User: The target is a RimI-like ribosomal protein S18 acetylase from Bacillales: MRLMFSHVNTAEETAEVARLAAEIWREYYVSIITIEQIDYMIDKYQSVPAITDQIQHQGYEYYLLHNDGSAVGYISARQEEGKLFLSKFYIGKEYRGRSYASQALAFLEKLCKDRNLSHIWLTVNRHNESSIAVYEKKGFRTVREQIADIGHGFVMDDFIMEKEIPVPH

The starting minibinder is: QSLSEIFYDIYNNGAEGANDPELRELQRELRRLQKRKANGEGDAEELQREIDRVADKLFELMVFVF

Here is the predicted structure of the unmutated complex.
């Protein structure tokens, strides 16, 4: 089954992303934080106003993934200094395990090739061993470490991982 | 609870987020295989093939923590 990718531009498309975000967060993060905390985070970062601001003022691009007319997931990314920063890469629960993640990664690689972007990059908690192993298998490698102060004495201790995208001569 | 605290909890525990027994079993299998490889136990090429197989399955099942 081949996915179709839509660059998010309209209020209707933004609302669809927000609905998917709420559904995925409420399903995935409920074992870590409360539903009230999830809804607070969604309102702050993945609501219609938040996504609109990210697109209009922060340089983010959003893509909806469709299978036969059904929205199955979404991606958010930002082009930075000749590279593509991958921010969100979410597949809905009922659509996982169907090679849609592989198709989404291939889409991002083609996007980079078409735009002459040399790498896809991401951040990951240095202790998230399973994600790091997955990213390594998909061709990412750790290129540096980054500590980010997120306030109130909390820090994020990240690896920065990059996947090189071969550009045609 | 502050926004920073909520974000930190997600950040530190997100790999174990989904209530999915298949995902959790694959994560445990990956850790066992990586430990065996790091310890030099068994055939390194065969271990790497098994690690790759599990990583491919995980990629299709995970929500990727930002």
């Amino acid at each position: 089954m081949r996915l179709m990718f839509s660059h998010v531009n309209t209020a209707e498309e933004t609302a669809e992303v927000a609905r998917l975000a709420a559904e995925i967060w409420r399903e995935y993060y409920v074992s870590i934080i409360t539903i009230e905390q999830i809804d607070y985070m969604i309102d702050k970062y993945q609501s219609v106003p938040a996504i609109t601001d990210q697109i209009q003022h922060q340089g983010y691009e959003y893509y909806l993934l469709h299978n036969d007319g059904s929205a199955v997931g979404y991606i958010s990314a930002r082009q930075e200094e000749g590279k593509l920063f991958l921010s969100k890469f979410y597949i809905g629960k009922e659509y996982r395990g169907r090679s849609y993640a592989s198709q989404a990664l291939a889409f991002l690689e083609k996007l980079c090739k078409d735009r002459n972007l040399s790498h896809i990059w991401l951040t990951v908690n240095r202790h998230n061993e399973s994600s790091i192993a997955v990213y390594e298998k998909k061709g990412f490698r750790t290129v540096r470490e980054q500590i980010a102060d997120i306030g109130h004495g909390f820090v994020m201790d990240d690896f920065i991982m990059e996947k090189e995208i071969p550009v045609p001569h | 609870q502050s926004l920073s605290e909520i974000f930190y909890d997600i950040y530190n525990n997100g790999a174990e987020g989904a209530n999915d027994p298949e995902l959790r079993e694959l994560q445990r299998e990956l850790r066992r295989l990586q430990k065996r490889k790091a310890n030099g136990e068994g055939d390194a090429e065969e271990l790497q093939r098994e690690i790759d197989r599990v990583a491919d399955k995980l990629f299709e099942l995970m929500v990727f923590v930002f």

Where do they meet?

Reply: The binder's first helix lies along target I33, Y40, M41 and F154. Its third helix meets target A101, V134 and K138, and its tail reaches the strand carrying target F89. All structures and binding changes here come from calculation, not experiment.

User: What does V65G do? This tail valine only grazes target Y29, T123, N128 and Y135.

Reply: It is predicted to bind better and becomes the current lead. The G65 backbone hydrogen-bonds to target Y90, though a few contacts elsewhere disappear. Glycine probably lets the tail settle more comfortably.

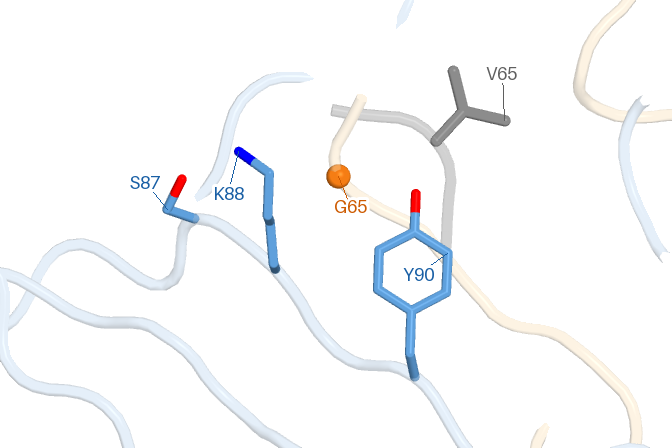
V65G near target S87, K88 and Y90, with the old binder overlaid on the new pose (old side chain gray, new orange, target blue). These views use one predicted model apiece and draw its polar contacts as dashes; the text follows the consensus of the predictions, so the two can differ.

User: And D56H/E60L? D56 forms salt bridges with target K137 and K138, while E60 hydrogen-bonds to the backbone from target S99 to S102.

Reply: The calculation strongly disfavors it, so the current lead stays. The pose changes, with H56 against target Y45 and L60 just brushing target T123. Losing both carboxylates probably removes an anchor, though their shares cannot be separated.

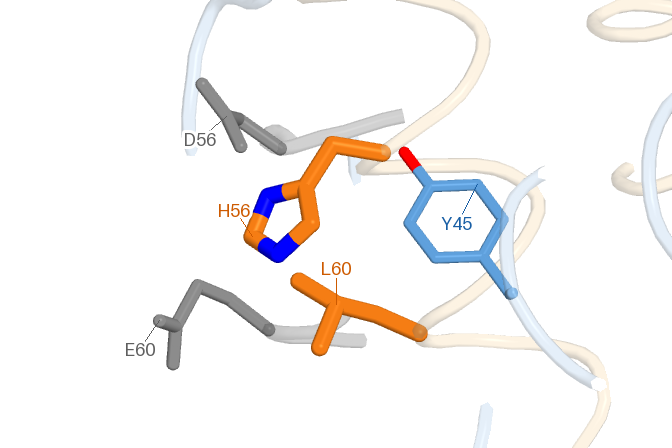
D56H/E60L with target Y45, the old binder overlaid on the new pose.

User: What about Y8R? The tyrosine rests against target I150 and F154.

Reply: It is predicted to be tolerated, without gain, and is not kept. R8 touches only target F154; its long stem may partly substitute for the ring.

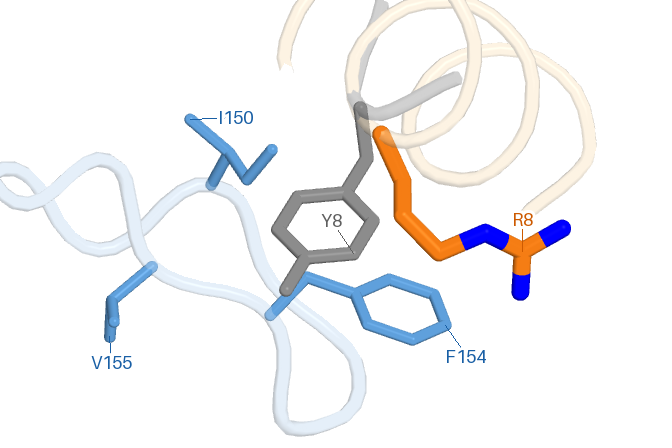
Y8R beside target I150, F154 and V155.

User: How does A18G/F64K fare? A18 touches target Y28 and shares a backbone hydrogen bond with it. F64 does likewise with target F89 and also contacts target Y135.

Reply: This mutant is favored by the calculation, and both replacements enter the current lead. Those backbone bonds survive, and K64 adds hydrogen bonds to the backbone of target S87 and T123, while G65 loses its bond. Lysine plausibly suits a pocket offering carbonyl oxygens, but A18G may contribute too.

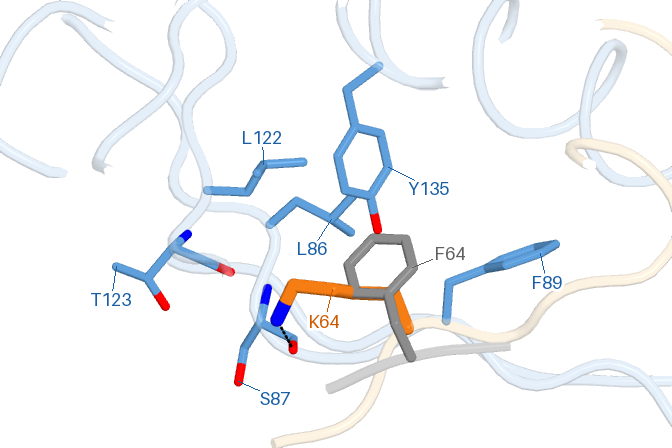
F64K among target S87, F89, T123 and Y135.

User: What happens with Q34M/G65V? Q34 skims target E129 and A133, and G65 lightly touches target Y29, S87, K88 and Y90.

Reply: Predicted binding is far worse, and neither is adopted. M34 meets target A133, V65 meets target Y29, and G18 trades its bond to target Y28 for one to target S31. Valine may crowd the tail, consistent with the earlier gain from removing it, although Q34M is not tested alone.

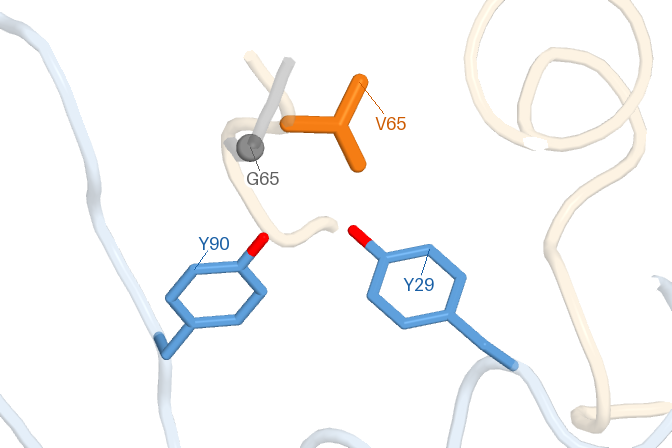
G65V near target Y29 and Y90.

User: And L3A/F7L? L3 contacts target Y40, M41 and K44; F7 contacts target M41, Y45, I150 and M156.

Reply: The calculation sees little difference, so the current lead stands. A3 gives up target M41, and L7 gives up target Y45. Leucine apparently fills enough of this hydrophobic patch.

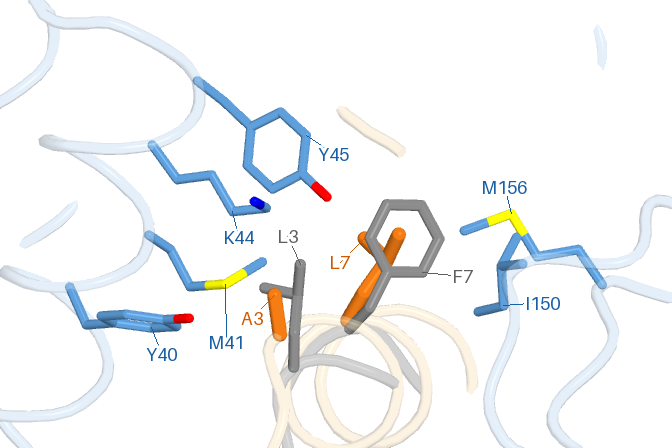
L3A/F7L with target Y40, M41, K44, Y45, I150 and M156.

User: What of D56W/L61Q? D56 pairs with target K137 and K138, and L61 leans on target R96.

Reply: It is predicted to be severely damaging and is dropped. The binder cannot be placed reliably, so there are no new contacts to interpret. Lost charge pairing or tryptophan's bulk could be responsible, as could L61Q.

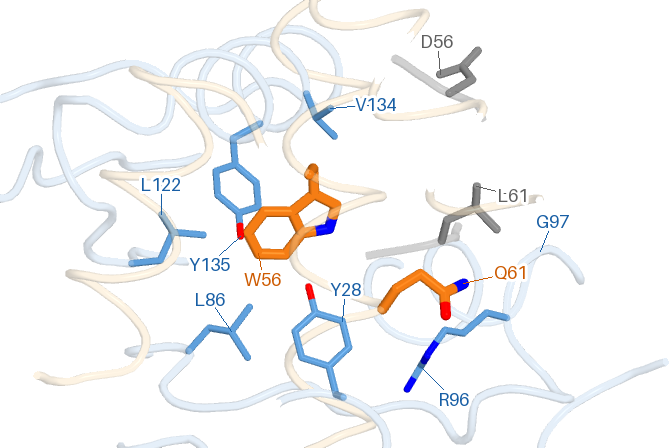
D56W/L61Q overlaid on the earlier pose, with target Y28, R96, G97 and V134.

User: How about F7V/K64L? F7 fills that hydrophobic patch, and K64 bonds to the backbone of target S87, F89 and T123.

Reply: The pair is predicted to bind worse and is set aside. V7 retains only target M41 and I150. L64 nestles against target L86, F89 and Y135, but cannot make lysine's side-chain hydrogen bonds. Either loss could explain the decline.

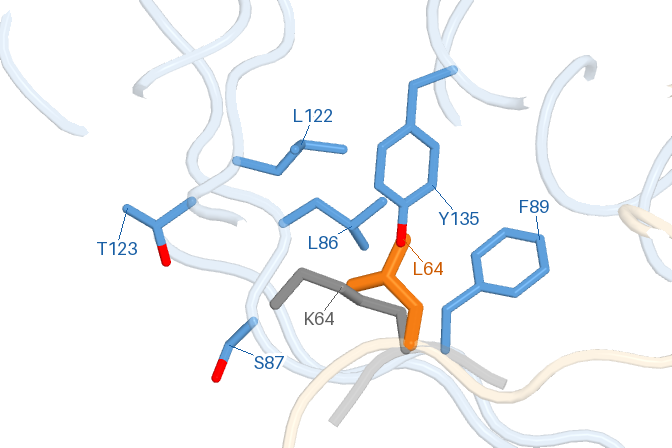
K64L among target L86, S87, F89, T123 and Y135.

User: And F7M/K64P, replacing the same two residues with those same contacts?

Reply: This is heavily disfavored by the calculation, leaving the current lead in place. M7 reaches the same target residues as the tolerated leucine. P64 still touches target F89 but loses all of lysine's hydrogen bonds. Proline has no backbone NH to donate, making it the likelier cause, though it is not isolated.

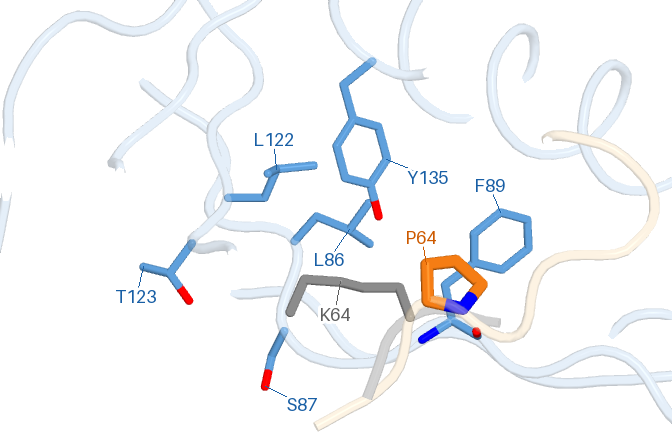
K64P among target S87, F89 and T123.

User: What does I10M/N13A do? I10 sits against target Y29, I33 and M41, and N13 against target I32.

Reply: It is predicted to be advantageous, and the current lead takes both replacements. Each keeps its partners, with M10 adding target W25 and A13 adding target Y29. Flexible methionine may reach deeper, while alanine suits both a helix and a nonpolar surface. The credit cannot be divided.

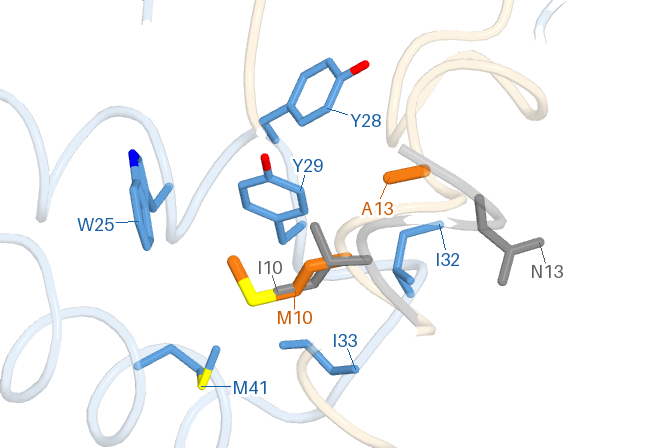
I10M/N13A against target W25, Y29, I32, I33 and M41.

User: And E5Q, where the glutamate lies against target F154?

Reply: Predicted binding hardly moves, so E5 stays. Q5 keeps the contact, suggesting that the charge matters little here.

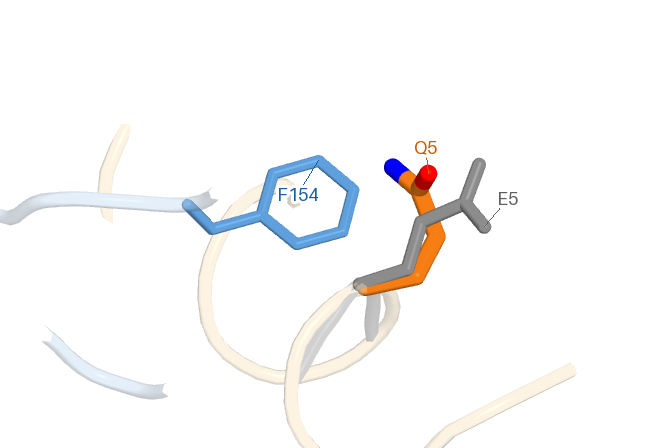
E5Q beside target F154.

User: What about A15S? The alanine touches target N128.

Reply: The calculation is indifferent, and A15 remains. Serine meets the same residue, and its hydroxyl apparently finds no useful partner.

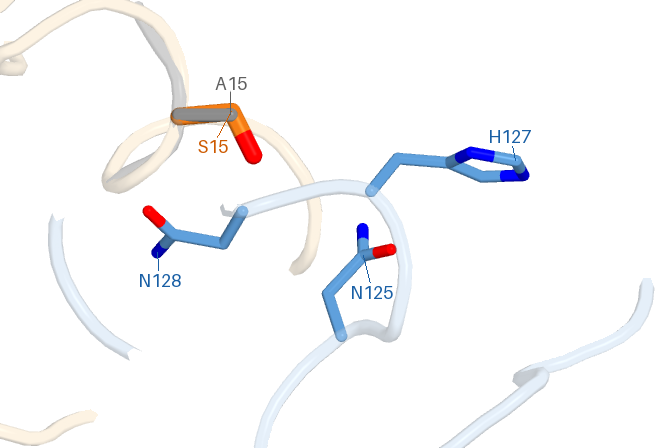
A15S near target N125, H127 and N128.

User: How does F59I/V63M fare? F59 lies among target A101, L105, V134 and K138, and V63 against target Y28 and Y90.

Reply: It is predicted to bind much worse and is not carried forward. I59 no longer reaches target A101 or L105, while M63 adds target I91 and R96. The shorter isoleucine may leave a cavity, or methionine may crowd its neighbors.

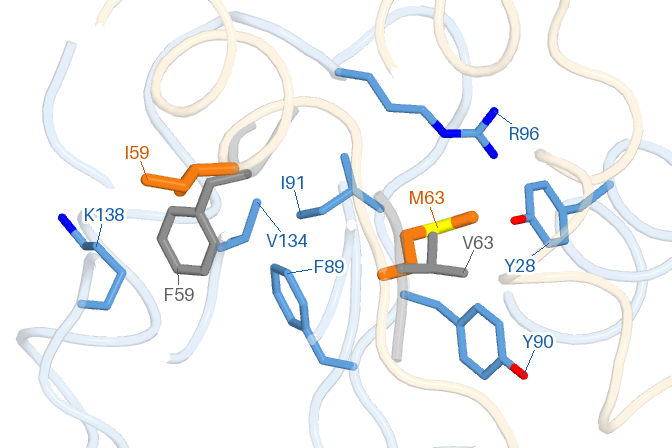
F59I/V63M with target Y28, Y90, I91, R96, V134 and K138.

User: And L3A alone? The leucine still contacts target Y40, M41 and K44.

Reply: It is predicted to be tolerated, with no advantage, so L3 stays. Alanine retains only target Y40, suggesting that the other contacts contribute little.

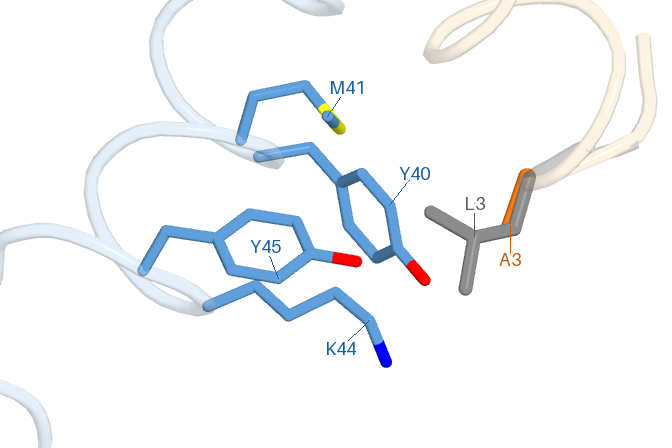
L3A near target Y40, M41, K44 and Y45.

User: What happens with D9F? The aspartate rests on target I33.

Reply: The prediction is essentially level, and D9 is retained. F9 also touches just target I33, so the ring seems to find no pocket.

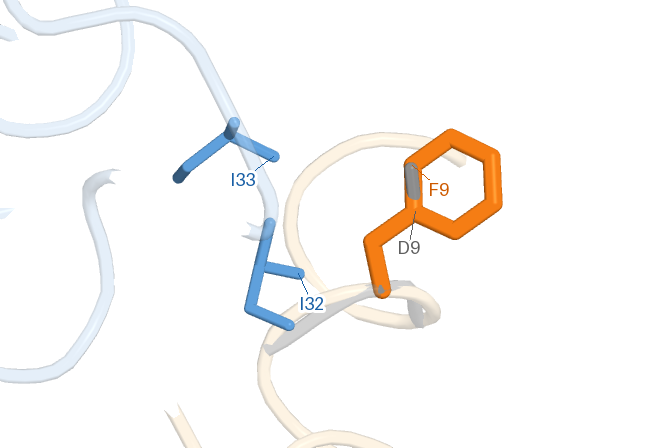
D9F beside target I32 and I33.

User: What of L23M/F66Y? L23 grazes target Y28, and F66 contacts target W25, Y45 and K88.

Reply: The calculation neither favors nor disfavors it, so the current lead holds. M23 has no persistent partner, and Y66 keeps only target W25. The contacts don't explain why these losses cost nothing.

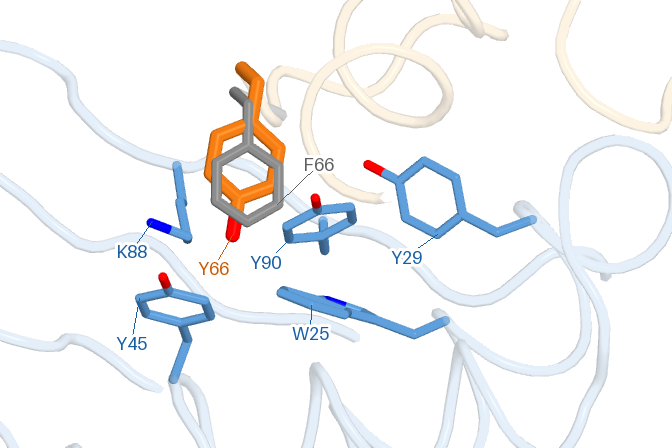
F66Y among target W25, Y45 and K88.

User: And L30F/R53V? L30 touches target S130, while R53 has no lasting target contact.

Reply: Binding is predicted to be about the same, and neither is kept. F30 adds target A133, and V53 remains out of contact. Both positions are probably peripheral.

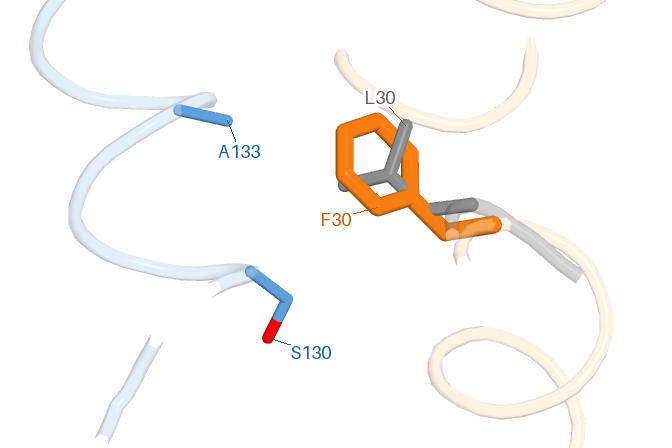
L30F beside target S130 and A133.

User: Which design comes out best overall?

Reply: The one carrying I10M/N13A/A18G/F64K/V65G, which has a confidently modelled interface and is predicted to bind far better than the start: QSLSEIFYDMYNAGAEGGNDPELRELQRELRRLQKRKANGEGDAEELQREIDRVADKLFELMVKGF

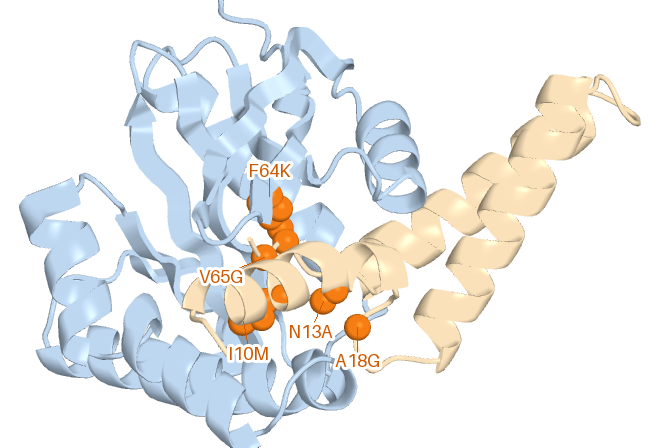
The final complex, with the target pale blue, the binder pale orange and the changed side chains as orange spheres.

User: What does this target want from a binder?

Reply: On the first helix, the predictions favor a sizable hydrophobic residue at binder position 7, and methionine at 10 with alanine at 13, facing the patch around target W25 and Y29. Binder Y11 also hydrogen-bonds to target D158, but is never varied.

On the third helix, they favor keeping acidic D56 by target K138, aromatic F59 by target L105, and E60 by the backbone of target S99 to S102. In the tail, they favor compact V63, K64 bonding to the target's strand backbones, and glycine at 65. Apart from G65, these preferences rest on paired replacements, as does glycine at 18.

Binder positions 3, 5, 8, 9, 15, 23, 30, 53 and 66 accept the replacements tried. The predictions argue against removing the acidic anchors, shrinking the side chain at 59, or putting proline at 64 or valine at 65.